# Design review: a minibinder for an ArsR-type helix-turn-helix protein

A leucine stands out among the glutamines and glutamates at this site on the target, a bacterial HTH arsR-type domain-containing protein. Nothing here was measured; every structure and outcome is a prediction.

Target sequence: MQMAHNGTMSPEALILVAARFKVLAEPTRLQILQLLRNGEASVNELTEAVASTQPNVSKHLRVLQEADLVARRQDGNNVFYSIADKTVFKLCDVVCGSLKNKFEEQAAIFA

Starting minibinder, 94 residues: PPLSPAERRRKAVKYRAHQIGSEGAAALKEAGIDDPAVLRRANRAMRDLLVEHMLEGSSPSDAEMREALRAEGFSEAQIDLVVAKVLEALARLQ

A model of the two together, with the target as the first chain:
């Protein structure tokens, strides 16, 4: 499937890109991705650190897994999640960096 | 039902502690330790210690971090790697 040509995206690519942004347009899912950036974690570990409930965290993990952003691994009675697509962090880092620069420029006016 | 303000504060502390602990564990992975159980053990040791101090508004000392990792059976070389990374991550919170 050709996603882009001469800097323009096909109609099919636009649908797929928009769907990826919809998955990422949720603070809880972004929190989960950040927690998994440097290694796997269990549902319980994620729930302890995410500003949400365990049923909601489990729901978000299912959305992330269906989008191929995380992978699930069972080890006996424990279930662990890990990052399946590390390129998501390139996008997040660019957006975070842009926002940080904007706010630091604004804050410097008041220093 | 929505989380209480106190629950949200505890989860925010745990979120940060987990990130810092996982950065520390990643130093072991960079040094060639790939066993997920070992990496999780290092992360947990640092995360639990960080949560304990950060809920009280403080940070663990170098000595406390080293003792926690030593209790988990890590070598002094491994401890050096983890503690250095955790200190770097804590410095970024300023």

Each variant was made from the template, meaning the best design so far, and compared with it. All mutations were on the binder.

## 1. Y15->G

Relative to the template, Y15->G was predicted to bind worse. Y15, on helix 1, had rested against target Q31, Q34, L35 and A49. Glycine only grazed L35 and A49, probably leaving that partly hydrophobic patch uncovered.

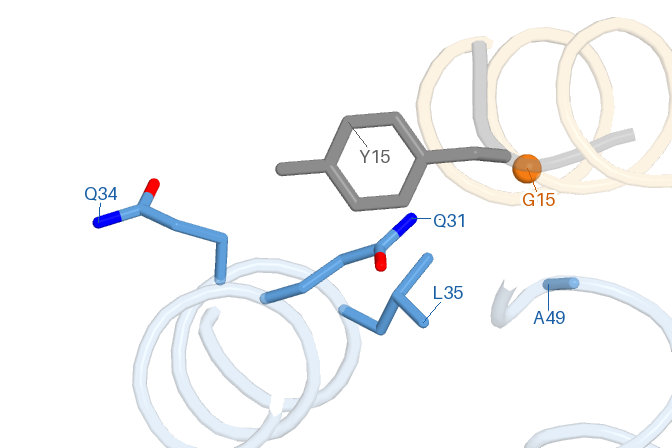
Y15->G near target Q31, Q34, L35 and A49, with the old side chain gray, the new one orange and target residues blue. The close-ups each come from a single predicted structure, whose polar contacts are dashed; only those that persist from model to model count as bonds in the text.

## 2. P1->Q and R8->A

Upon P1->Q and R8->A, the complex was expected to form less readily. Neither residue at loop position 1 held the target, and alanine lost only a glancing contact between helix 1 and target A51. The contacts did not explain the decline.

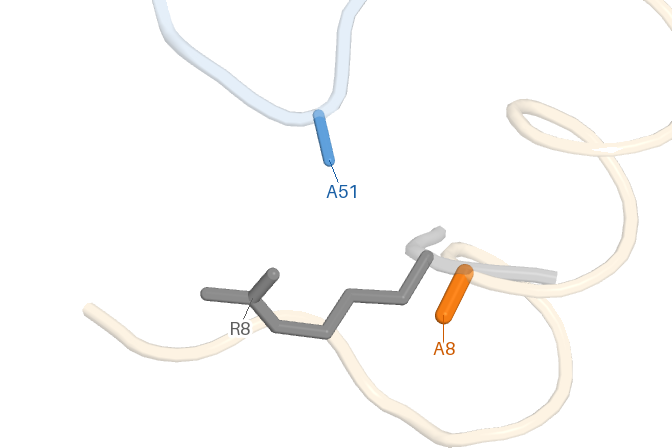
R8->A beside target A51.

## 3. L3->W and K11->H

With L3->W and K11->H, predicted binding went sharply downward. L3, in the opening loop, had lain against target A51 and S52, while K11 on helix 1 hydrogen-bonded to the backbone of target T47, V50 and S52. The variant could not be placed reliably, and this pairing did not separate the mutations' effects.

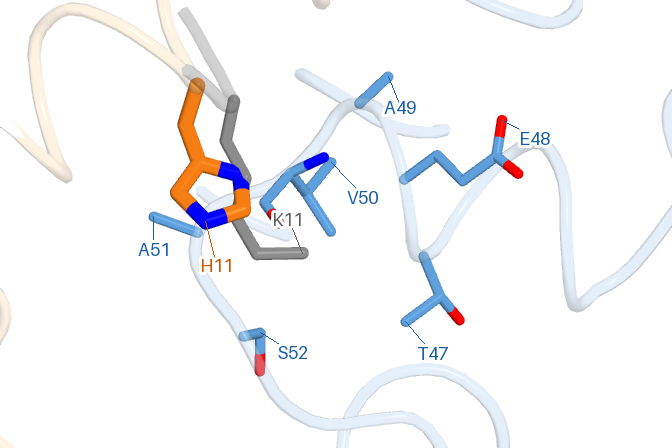
K11->H beside target T47 through S52.

## 4. K11->V

K11->V left modelled binding far below the template's. No dependable arrangement emerged. Valine is short and has no side-chain hydrogen-bond donor, so it presumably could not replace lysine's bonds to the end of the target helix and the following loop.

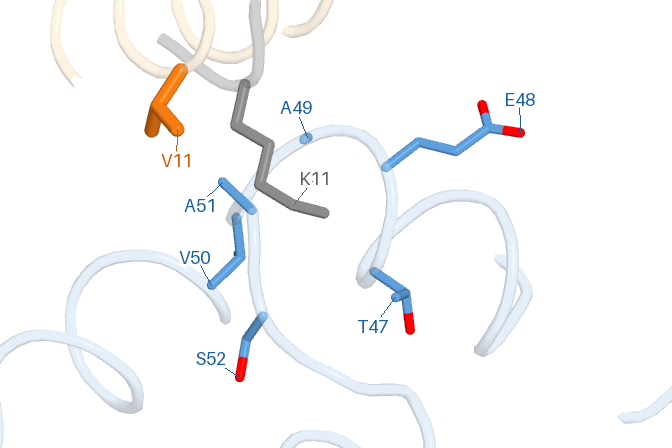
K11->V near target T47, V50 and S52.

## 5. K11->Y and Q19->M

K11->Y and Q19->M were made together, and the computed outcome was a decline. Tyrosine stayed against target V50 and A51 but gave up the backbone bonds. Methionine, further along helix 1, settled more fully onto target Q34 and L35. Elsewhere, binder L3 left target A51, and binder K14 and Y15 left target A49.

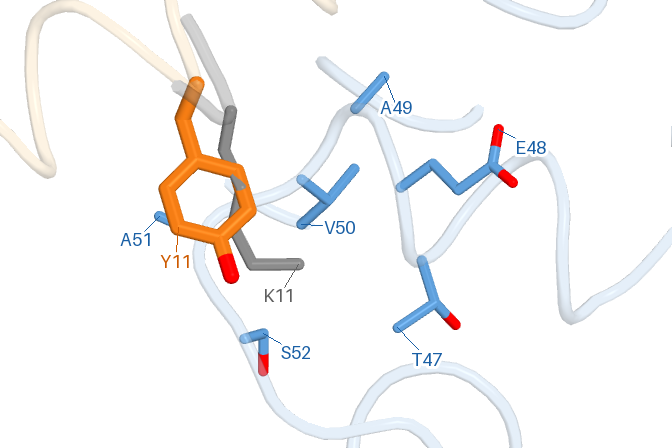
K11->Y with target V50, A51 and their neighbours.

## 6. R8->Y and P36->H

For R8->Y with P36->H, predicted affinity was greatly lowered. R8 had only brushed target A51, and P36 on helix 2 had brushed target E40 and R73. The new complex was too uncertain to interpret, and those light contacts offered no clear cause.

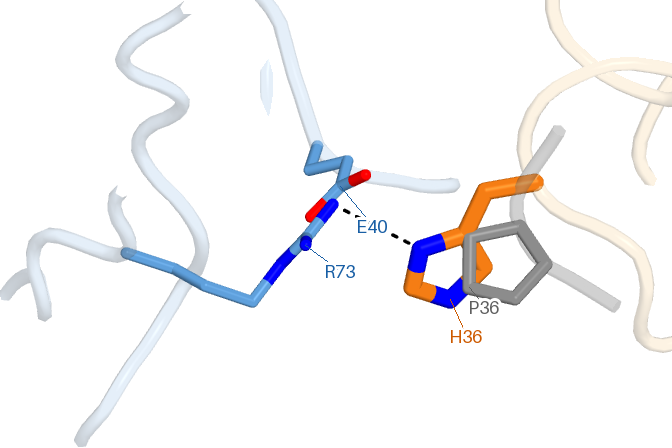
P36->H near target E40 and R73.

## 7. K11->N

K11->N was predicted to bind far worse than the template. Its placement on the target was unresolved. Asparagine can donate hydrogen bonds, so polarity alone seemed insufficient; lysine's reach, its charge or both probably mattered.

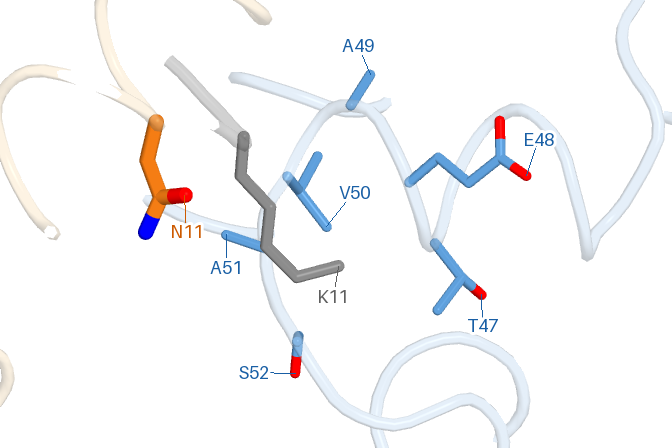
K11->N alongside target T47 through S52.

## 8. A26->L and R44->H

Upon A26->L and R44->H, the modelled complex formed about as readily. Leucine on helix 1 touched target N38 less than alanine had. On helix 2, histidine turned a faint contact with target E45 into packing and a hydrogen bond, while binder R47 lost its salt bridge to that glutamate. Gains and losses may have cancelled, and the template stayed.

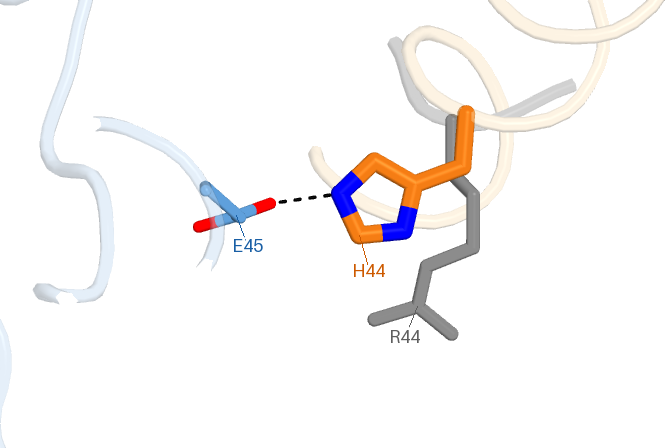
R44->H beside target E45.

## 9. K11->H

With K11->H alone, predicted binding moved downward. Histidine still met target V50 and A51 and bonded to the V50 backbone, but the bonds to T47 and S52 disappeared. The steeper fall in variant 3 suggested that L3->W had added harm there.

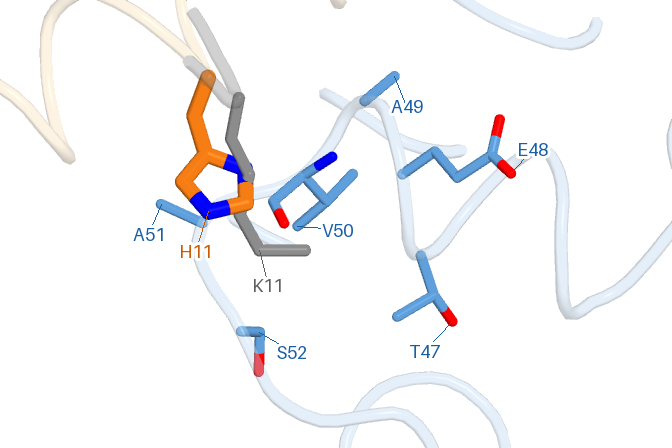
K11->H near target T47, V50, A51 and S52.

## 10. K14->N

K14->N put computed binding above the template's. Lysine on helix 1 had leaned on target E48 and A49. Asparagine kept both contacts and added a hydrogen bond to the E48 backbone, plausibly because its short amide suited that distance. This variant became the template.

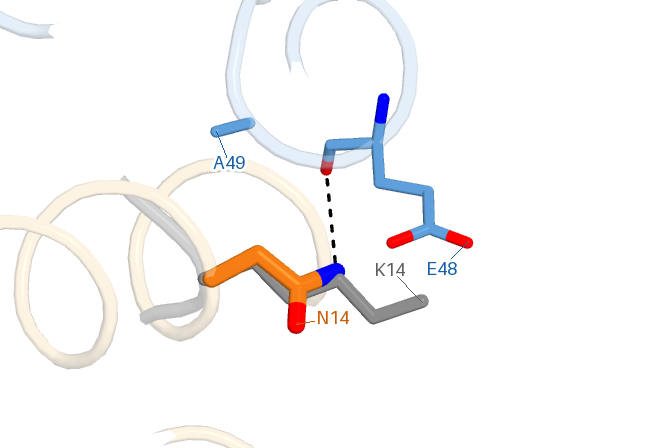
K14->N beside target E48 and A49.

## 11. H18->N

The next mutation was H18->N, and the predicted outcome was a large decline. Histidine on helix 1 had covered target L35 and hydrogen-bonded to its backbone. Asparagine gave no trustworthy structure of the complex, suggesting that a small amide could not stand in for the ring.

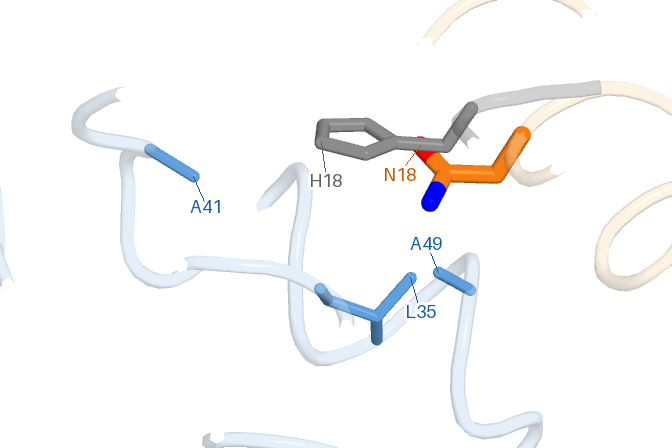
H18->N near target L35, A41 and A49.

## 12. N14->H and R47->H

For N14->H with R47->H, expected affinity was essentially unchanged. H14 kept contact with target E48 and A49 without the backbone bond. H47, on helix 2, gave up the salt bridge to target E45 and only skimmed E48. New contacts may have compensated: binder S22 met target N38, and binder R44 formed a salt bridge with target E48. Neither mutation was kept.

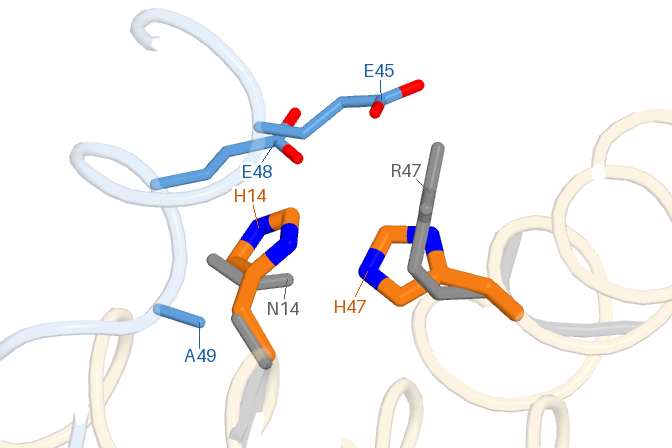
N14->H and R47->H with target E45, E48 and A49.

## 13. H18->F and S22->Y

Relative to the template, H18->F with S22->Y was predicted to bind better. Phenylalanine lost the bond to the target L35 backbone but spread across L35, A41 and E45. A helical turn away, tyrosine exchanged serine's hydrogen bond to target N38 for contact along N38, G39 and E40 and a bond to the E40 backbone.

Broader aromatic coverage probably outweighed the losses, which included binder N14's backbone bond, though neither mutation could be credited alone. Both entered the template.

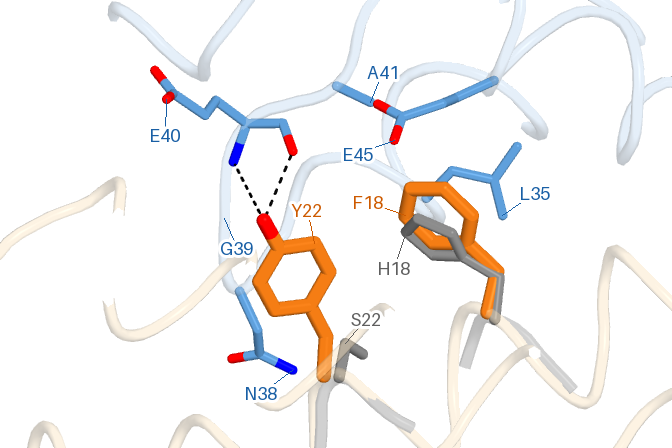
H18->F and S22->Y with target L35, N38 through A41, and E45.

## 14. E23->T

Upon E23->T, the complex was expected to form less readily. Glutamate on helix 1 had scarcely reached target N38, and threonine made no lasting contact. That difference explained little, although threonine's lower preference for helices may have contributed.

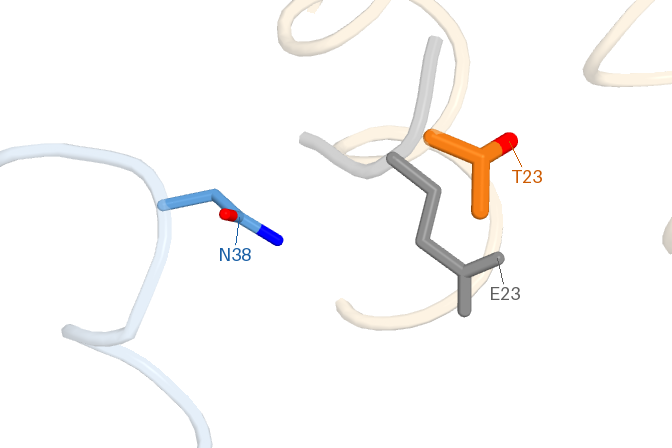
E23->T near target N38.

## 15. N14->D

With N14->D, modelled binding dropped steeply. Asparagine had sat against target E48 and A49, whereas the aspartate variant could not be positioned with confidence. The side chains are similar in size, so repulsion from E48 was a likely cause.

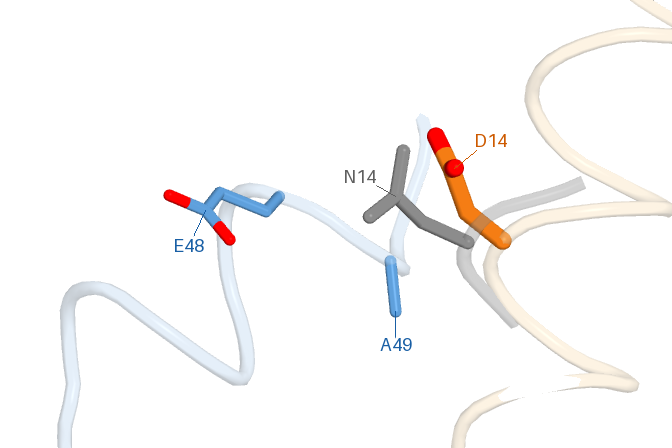
N14->D beside target E48 and A49.

## 16. K11->R and Y22->N

K11->R with Y22->N took predicted binding below the template's. Arginine preserved lysine's backbone bonds and widened its packing. N22 bonded to the target L35 backbone and stayed on N38 but lost G39 and E40, while binder A26 gained contact with N38. The lost loop coverage was a plausible cause, but arginine was never tested alone.

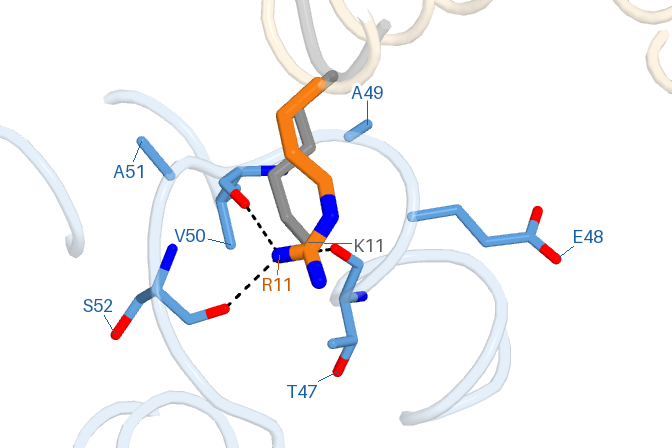
K11->R beside target T47 through S52.

## 17. Y22->T

Y22->T was introduced, and the computed result was a decline. Threonine kept contact with target N38 but lost G39, E40 and the backbone bond. This supported the inference that tyrosine's length helped it span the loop.

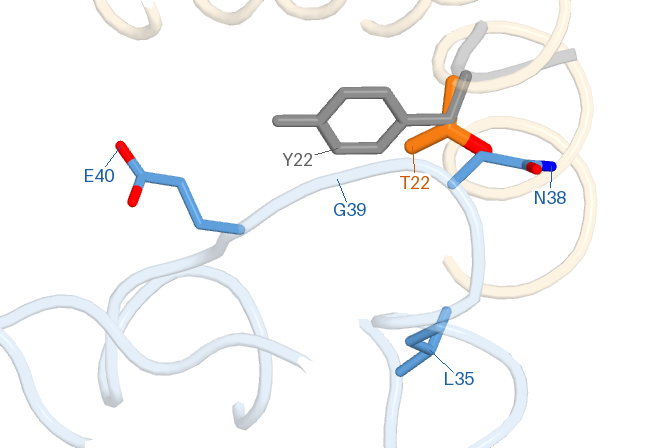
Y22->T near target L35, N38, G39 and E40.

## 18. R47->F

For R47->F, predicted affinity was raised. The salt bridge to target E45 vanished, and phenylalanine merely grazed target E48, so its own contacts did not explain the gain. The binder may have settled differently: its N14 regained the bond to the target E48 backbone, its A26 met target N38, and its F18 left target E45. The mutation was carried forward.

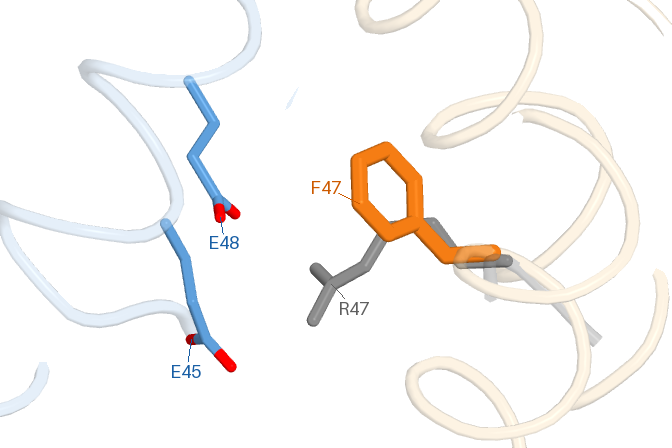
R47->F near target E45 and E48.

## 19. L87->R

L87->R was predicted to bind about as well as the template. Neither side chain at this helix 4 position engaged the target steadily, and the mutation was not kept.

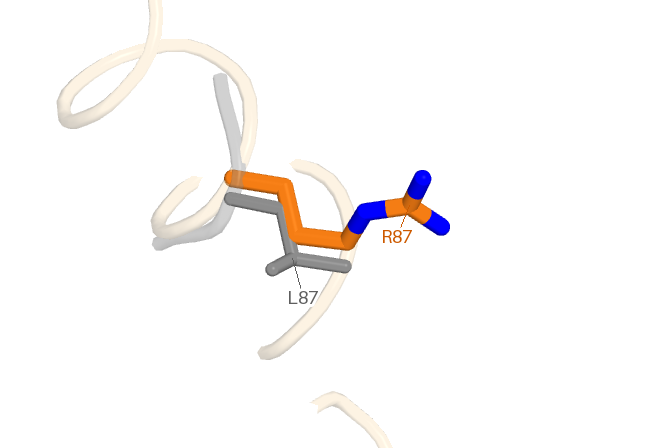
L87->R, with no target residue near enough to draw.

## The resulting design

The best design was variant 18, carrying K14->N, H18->F, S22->Y and R47->F. It was predicted to bind far better than the start, with a confidently modelled interface.

Final sequence: PPLSPAERRRKAVNYRAFQIGYEGAAALKEAGIDDPAVLRRANRAMFDLLVEHMLEGSSPSDAEMREALRAEGFSEAQIDLVVAKVLEALARLQ

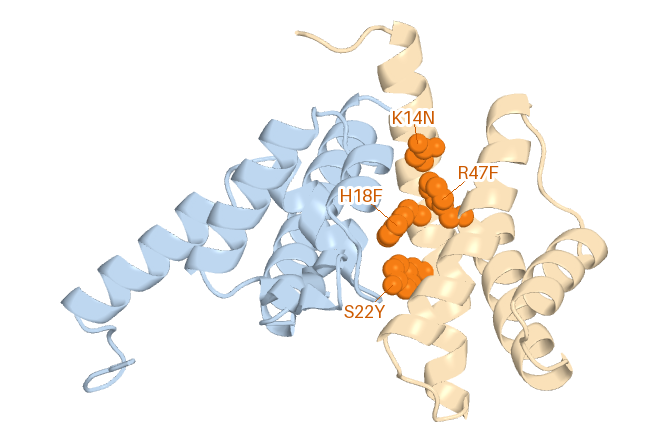
The final complex, with the target pale blue, the binder pale orange and side chains that differ from the start as orange spheres.

## What this target wants

The predictions favored an interface carried by binder helix 1. Position 11 called for a long, positive donor reaching the backbone of target T47, V50 and S52; lysine was best supported, and arginine remained unresolved. Position 14 favored a compact, neutral amide beside target E48. Aromatic rings suited binder positions 15, 18 and 22, with Y15 and F18 over target L35 and Y22 along the N38 to E40 loop.

On helix 2, binder R40 paired with target E40, despite the nearby like charge of target R73, and binder R44 paired with target E45 and E48. Neither binder arginine was tested alone. Salt bridges were not always preferred, since position 47 did better with phenylalanine.

The predictions argued against uncharged replacements for binder K11, aspartate at 14, and small side chains at 15, 18 or 22. Lightly contacting positions also deserved caution, as E23->T lowered expected binding from the edge of the interface.